User: What is the starting design, and how does it sit on its target?
The target, a bacterial DUF3368 domain-containing protein: MNQVVVADAGPLIALARIDRLSLLASLYESVQVPETVLVELCVDSGRPGARVLSAALARGVIQPQALAPGAEAELARLCLSLDAGEASAILLAEQTDCRFLLIDERRGRDVARRRGLPVVGLAGVLLAAKRSGLLESVGPLLADLSHQGYRLADALVAEVLRLAGEADRSS
The starting nanobody: QVQLQESGGGLVQAGGSLRLSCAVSGITVSDATNYWYRQAPGKQRELVAIILSTGIKFYADSAKGRFTISRDNTKNTVYLQMDNLKPEDTAVYYCNANRRNSRYWGQGTQVTVSS

Computed backbone of the complex, before any changes:
Amino acid sequence: MNQVVVADAGPLIALARIDRLSLLASLYESVQVPETVLVELCVDSGRPGARVLSAALARGVIQPQALAPGAEAELARLCLSLDAGEASAILLAEQTDCRFLLIDERRGRDVARRRGLPVVGLAGVLLAAKRSGLLESVGPLLADLSHQGYRLADALVAEVLRLAGEADRSS
Amino acid sequence: QVQLQESGGGLVQAGGSLRLSCAVSGITVSDATNYWYRQAPGKQRELVAIILSTGIKFYADSAKGRFTISRDNTKNTVYLQMDNLKPEDTAVYYCNANRRNSRYWGQGTQVTVSS
């Protein structure tokens, strides 16, 4: 059974900015994104992380795909409360019977969970990477993300640190 | 059944041009994300260009300014216009479509650029 990881833009941009996008290739081989998310990634821009994202696209680590025809009404309904990238990622995750949807925005996560989707956040990916021997610790990376302005819920960060055995290393 | 067939490859002198075609059946090209890849002997397959279902295009650095991806929805065909060809462009070129976690590949067409 070939199940895919579907990703929203936020976690991908965050991984690119901390230069850890390669973790997705190591853990999952590739991730699928809706075309709307690819556009949000701005891979042809001069922004920090754009070159890393462009390289991931070129190597097939990030694989855009179109939503199935006929999703327009449901997409419009979801966009009443979510941005287009999140709404598109939820619909793609449903259409592909995904392994999980990689998404961090709170409202998007809540909608995805109510629709029965398995959801994982960026901190969960970092924890999985540590458990796979790809990282020595997750705490410094979570701190770097926070320093760069990427907001993760405090309760989520605390739980991930606890599960990683790093709960007493936060300062 | 979904089928992709590339054509338009061949031998060309450096500085020349070729237009590759990818005829698609079984899916509508405007409903998929469409790609061109290439693979030279002994090297890994690399991306050349992408055209989204919306028509938005992306190019690898090696292709920018020389190659143009396009499609004709009435013929259900994706194209790669390759201008100012270099010996480094010698490879088998593959078209690919991605839709709903299904990737469909053509059999490839050989492009050989002589110096």

Expert: Numbered sequentially, the nanobody sets CDR1 and CDR3 along the target's strand and loop from Gln63 to Pro69. CDR2 meets the target's helical Glu35, Leu38 and Leu57, while framework Lys64 forms a salt bridge with target Asp44. All structures and binding effects here are computed, and however plausible, none is measured.

User: Each step changes the reference, the best nanobody so far. What is the expected outcome of F58Y?

Expert: Likely improved over the start, so it becomes the reference. In CDR2, Tyr58 rests against target Leu38 and Val43 just as Phe58 does. The added hydroxyl may suit a partly exposed site, but the contacts don't explain the gain.

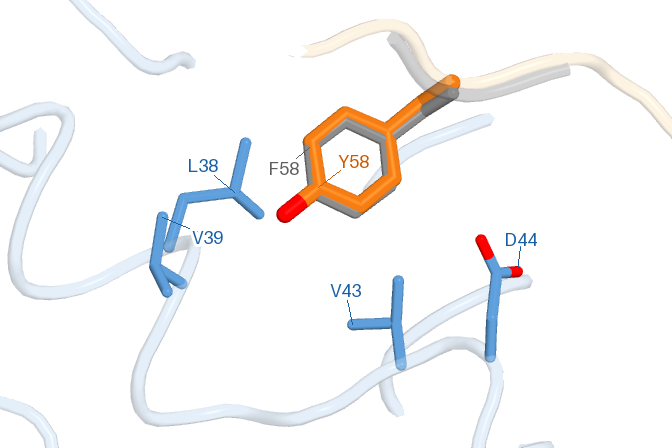
F58Y beside target Leu38, Val39, Val43 and Asp44, with the old side chain gray, the new one orange and target residues blue. Here and below, any dashes link polar atoms that lie close in one sampled model; some don't hold up in repeat predictions, and the text doesn't count them.

User: With D31G, is binding tightened or loosened?

Expert: Loosened, the prediction says. Asp31 in CDR1 leans on target Pro69, whereas glycine only grazes target Ala66 and Leu67. Hydrogen bonds from the nanobody's Asn98 to target Gln32 and its Asn101 to target Gln65 also disappear. Glycine may leave the loop too flexible.

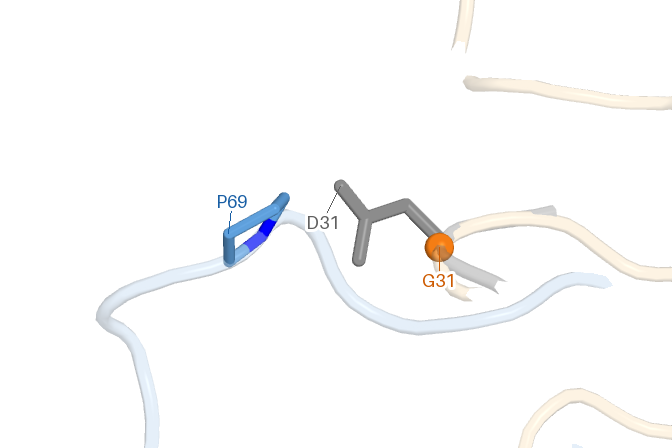
D31G near target Pro69.

User: Would A32Y with Y35M leave binding unaffected?

Expert: No, predicted binding drops. Both lie in CDR1. Position 32 hardly reaches the target either way, and Met35 still touches target Pro64 but lacks tyrosine's hydrogen bond to its backbone. The nanobody's Arg99 gains contacts while its Asn98 and Asn101 lose hydrogen bonds. Neither change can be singled out.

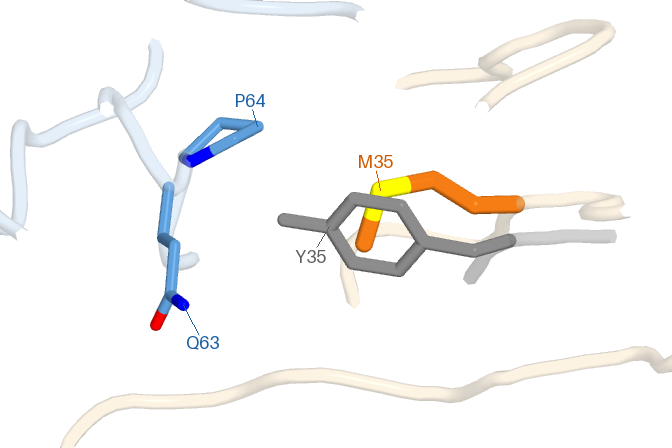
Y35M beside target Gln63 and Pro64.

User: Is the variant with S53T and Y58I a weaker or stronger partner?

Expert: Much weaker, the model suggests. In the reference, CDR2's Ser53 hydrogen-bonds to target Glu35 and Tyr58 covers target Leu38 and Val43. The variant has no reliable placement, so its contacts are unknown and either change could be responsible.

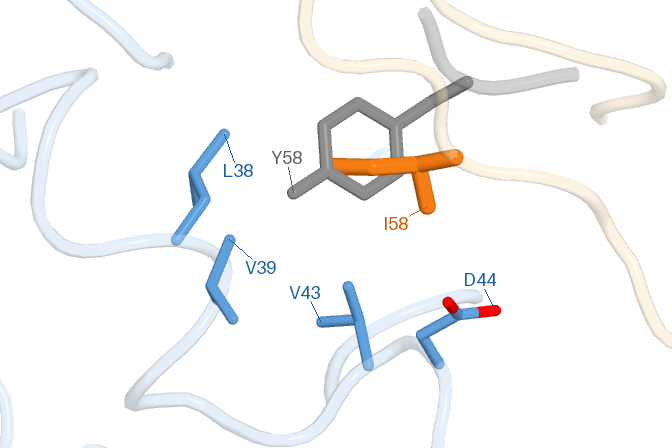
Y58I beside target Leu38, Val39, Val43 and Asp44.

User: Does D31P strengthen or weaken the complex?

Expert: It is predicted to weaken it greatly. Proline keeps the contact with target Pro69, yet the same CDR3 hydrogen bonds vanish as with glycine. Since both residues have unusual backbone preferences, loop shape may matter more than that contact.

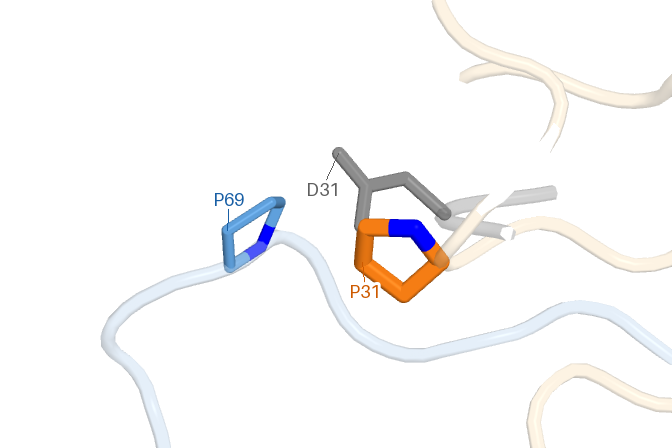
D31P near target Pro69.

User: How should L52Y compare with the reference?

Expert: Likely much impaired. Leu52 in CDR2 nestles against target Glu35 and Leu38, and with tyrosine the model finds no convincing arrangement. The ring may be too bulky for that space.

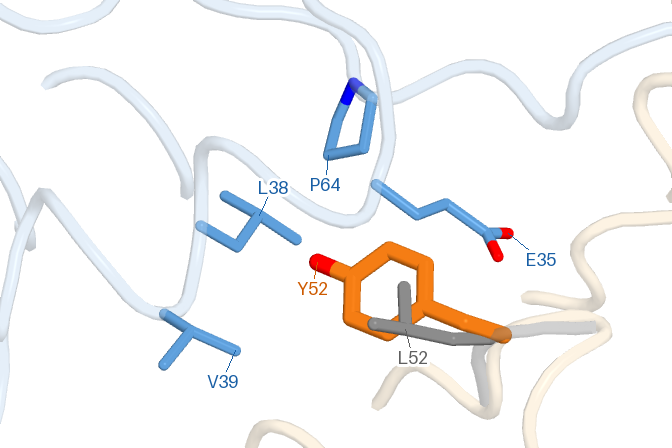
L52Y among target Glu35, Leu38, Val39 and Pro64.

User: Does Y58W tighten or loosen binding?

Expert: Loosens it, by the look of the prediction. Tryptophan leaves target Leu38 and Val43 for target Leu57 and Ala58. The larger ring presumably cannot settle where tyrosine does.

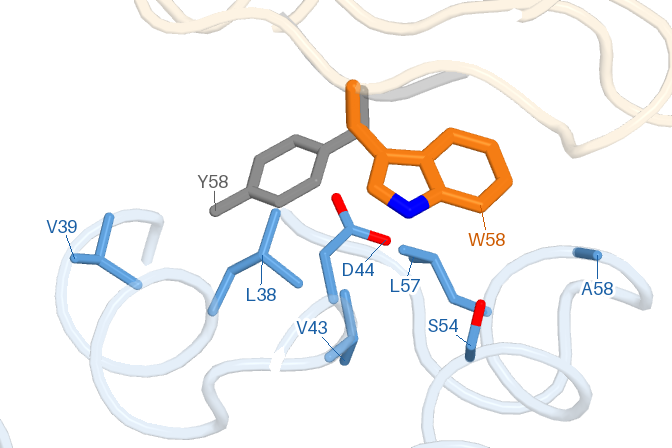
Y58W among target Leu38, Val43, Leu57 and Ala58.

User: Is it true that L52V with I56G makes no difference?

Expert: No, computed binding falls sharply. The changes shorten Leu52, which contacts target Glu35 and Leu38, and strip CDR2's Ile56, which just brushes target Val39. No dependable structure emerges to show which matters.

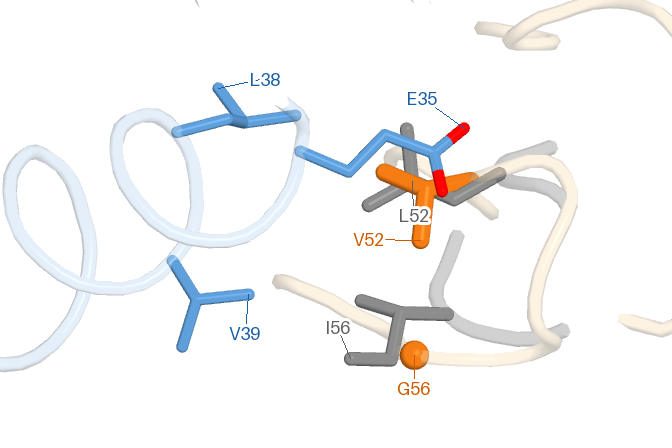
L52V and I56G near target Glu35, Leu38 and Val39.

User: Do L52F and Y58R make a weaker or stronger partner?

Expert: Far weaker, it appears from the model, which cannot place the nanobody with confidence. Both original residues touch target Leu38. A ring at 52 could crowd it, and a charge at 58 could suit it poorly, but the effects cannot be separated.

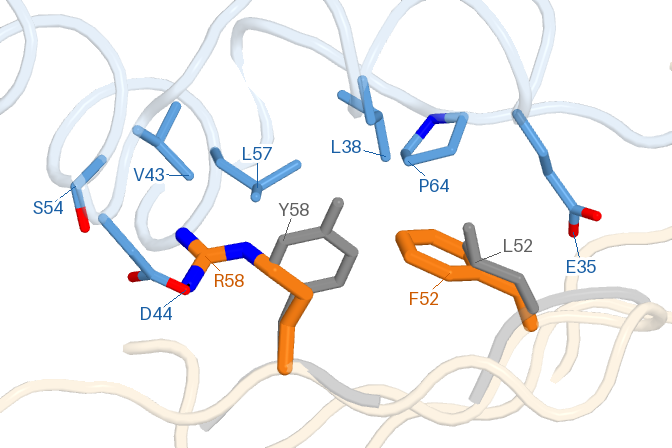
L52F and Y58R around target Glu35, Leu38, Val43 and Asp44.

User: Does D31T strengthen or weaken the complex?

Expert: Neither, as predicted, so the reference stays. Threonine meets target Pro69 as aspartate does. The negative charge therefore seems dispensable, and threonine may preserve a loop shape that glycine and proline disturb.

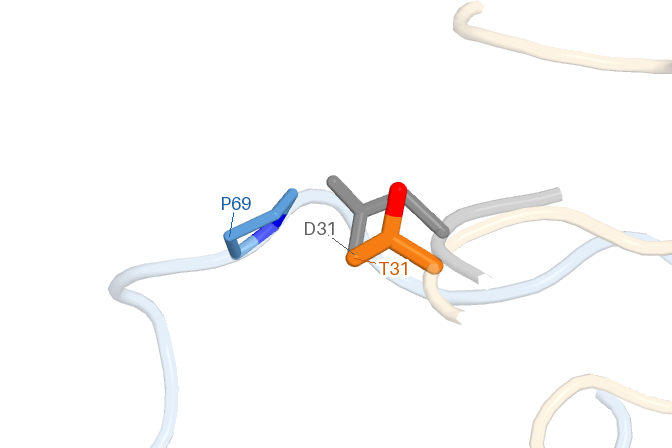
D31T near target Pro69.

User: What is expected of Y58K?

Expert: Likely far below the reference. Lysine forms a salt bridge with target Asp44 but gives up target Leu38 and Val43. An exposed charge pair apparently cannot make up for uncovering that hydrophobic patch.

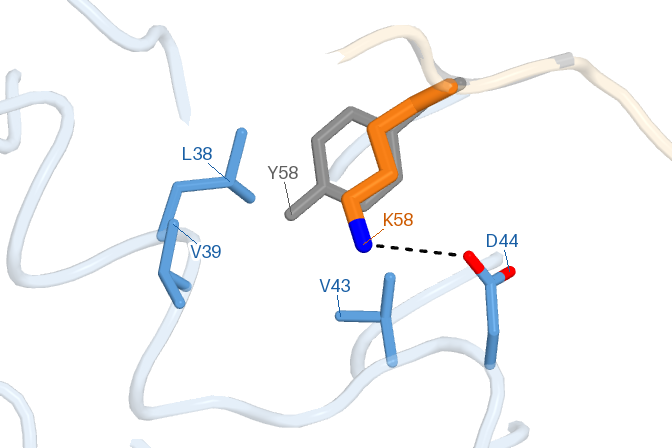
Y58K beside target Leu38, Val39, Val43 and Asp44.

User: With R103S, is binding tighter or looser?

Expert: Looser, going by the model. Arg103 in CDR3 lies against target Gln63 and hydrogen-bonds to it, while serine makes no lasting contact. The nanobody's Asn98 and Asn101 also lose hydrogen bonds, although its Arg99 gains one to target Gln65. Arginine's reach may help hold the loop in place.

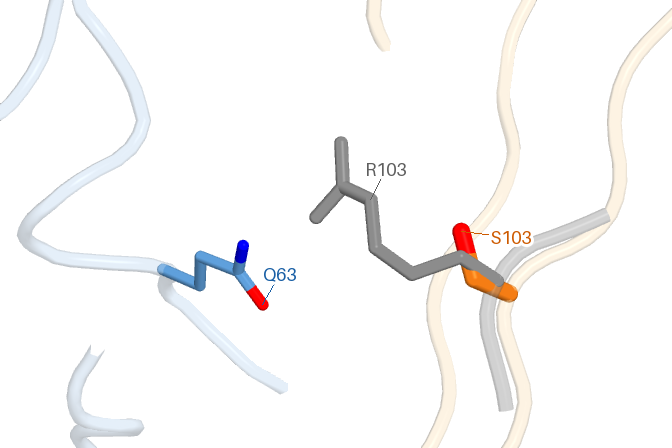
R103S beside target Gln63.

User: Would Y35L leave binding unaffected?

Expert: Yes, essentially unaffected in the prediction, and the reference stays. Leucine still rests on target Pro64, without tyrosine's hydrogen bond to the backbone. The nanobody's Arg100 gains contacts with target Ala66 and Gln95, perhaps compensating. Its Asn98 and Asn101 lose the same bonds as with D31G, so those losses alone need not be costly.

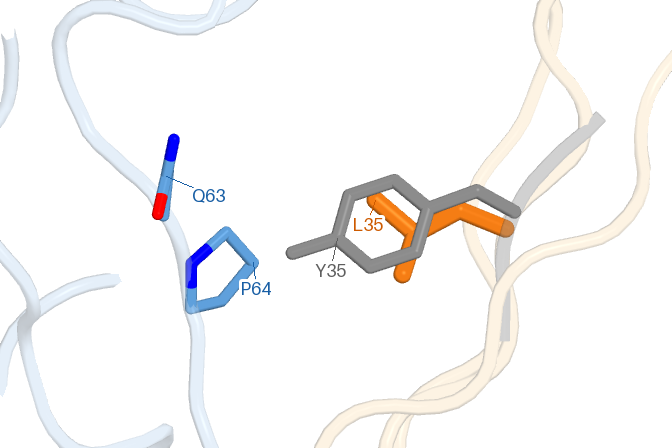
Y35L beside target Gln63 and Pro64.

User: Is the L52S variant a weaker or stronger partner?

Expert: Apparently neither, in the model, so Leu52 is retained. Serine keeps target Glu35 but loses target Leu38, which the nanobody's Ile50 now covers. Its Tyr58 shifts from target Val43 to Leu41, and the salt bridge to target Asp44 goes. CDR2 seems able to rearrange around a small residue here more easily than around a ring.

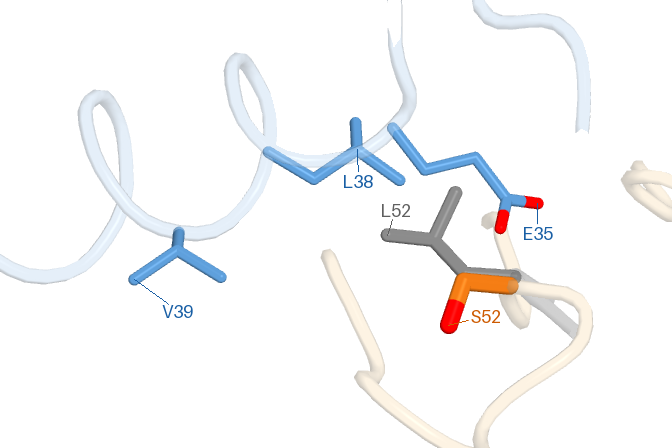
L52S beside target Glu35, Leu38 and Val39.

User: Does S53T with R100F strengthen or weaken the complex?

Expert: The pair is predicted to strengthen it, and both enter the reference. Thr53 keeps serine's hydrogen bonds to target Glu35 and also presses against it. In CDR3, Arg100 touches target Ala68 and bonds through its backbone to target Gln65; Phe100 instead spreads over the target's nonpolar Leu67, Ala68 and Pro69. CDR1 loses some contacts in that region.

Either change could supply the gain. Threonine's fit here does suggest that Y58I was the trouble in their earlier pairing.

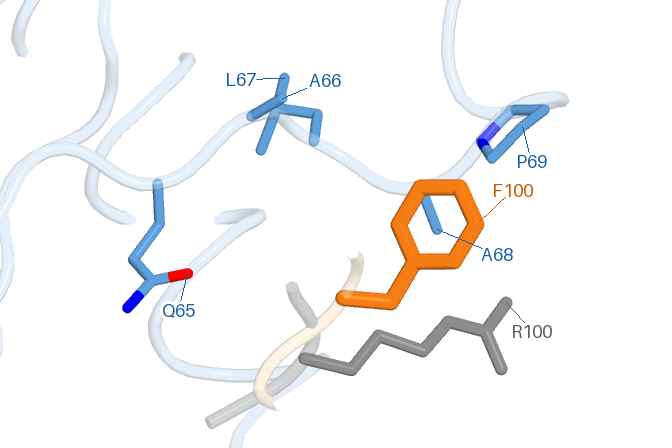
R100F along the target stretch from Gln65 to Pro69.

User: How is N98L expected to compare with this reference?

Expert: Likely impaired. Asn98 in CDR3 now hydrogen-bonds to target Gln65, whereas leucine can only lie against it. CDR1 regains contacts with target Pro64, Ala66 and Pro69, but these seem not to offset leaving a polar group without its partner.

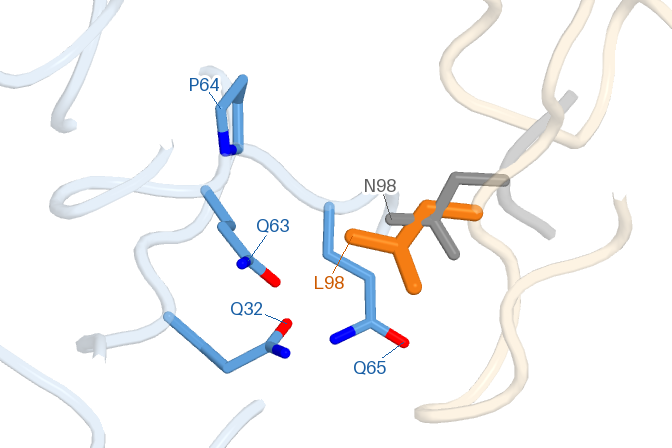
N98L among target Gln32, Gln63, Pro64 and Gln65.

User: With T33I, is binding tightened or loosened?

Expert: Tightened, according to the prediction, and the change is kept. Thr33 in CDR1 hydrogen-bonds to target Glu35. Isoleucine gives that up and fits against target Glu35, Pro64 and Gln65, while the nanobody's Leu52 comes off that proline. Filling this space plausibly outweighs the bond, especially as the nanobody's Thr53 still pairs with the glutamate.

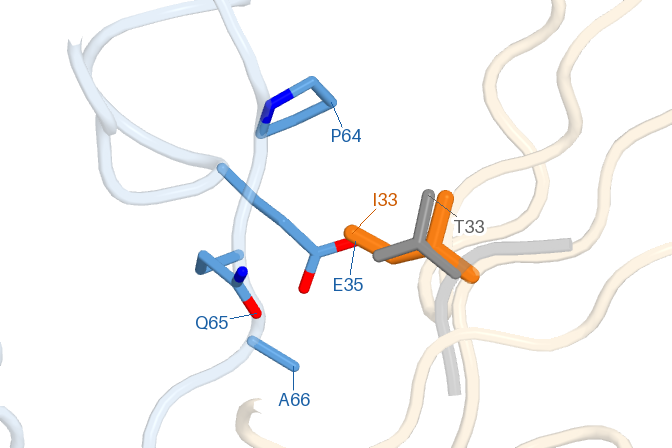
T33I among target Glu35, Pro64, Gln65 and Ala66.

User: Which design is best overall?

Expert: The one carrying T33I, S53T, F58Y and R100F. It is predicted to bind far better than the start, with a confidently modelled interface.
Its sequence: QVQLQESGGGLVQAGGSLRLSCAVSGITVSDAINYWYRQAPGKQRELVAIILTTGIKYYADSAKGRFTISRDNTKNTVYLQMDNLKPEDTAVYYCNANRFNSRYWGQGTQVTVSS

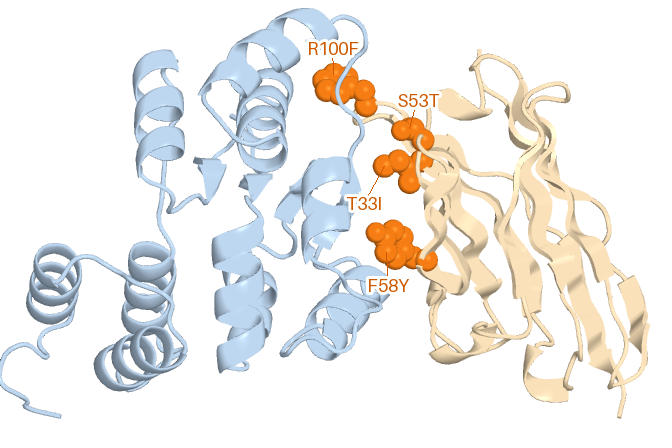
The final complex, with the target pale blue, the nanobody pale orange and the side chains that differ from the start as orange spheres.

User: What does this target want from a binder?

Expert: The predictions favor close nonpolar contact with a few well-placed hydrogen bonds. On the nanobody, that means tyrosine at 58 over target Leu38, Val43 and Leu57, and isoleucine at 33 against target Glu35, Pro64 and Gln65. They also favor Thr53 bonding to target Glu35 together with Phe100 on target Ala68, though only as a pair. Position 98 does better with asparagine's polar amide facing target Gln65, and 103 with arginine's long side chain.

There is some latitude in the nanobody: leucine or serine at 52, tyrosine or leucine at 35, and aspartate or threonine at 31. The predictions argue against glycine or proline at 31, a bulky ring at 52, tryptophan or a positive charge at 58, leucine at 98 and serine at 103.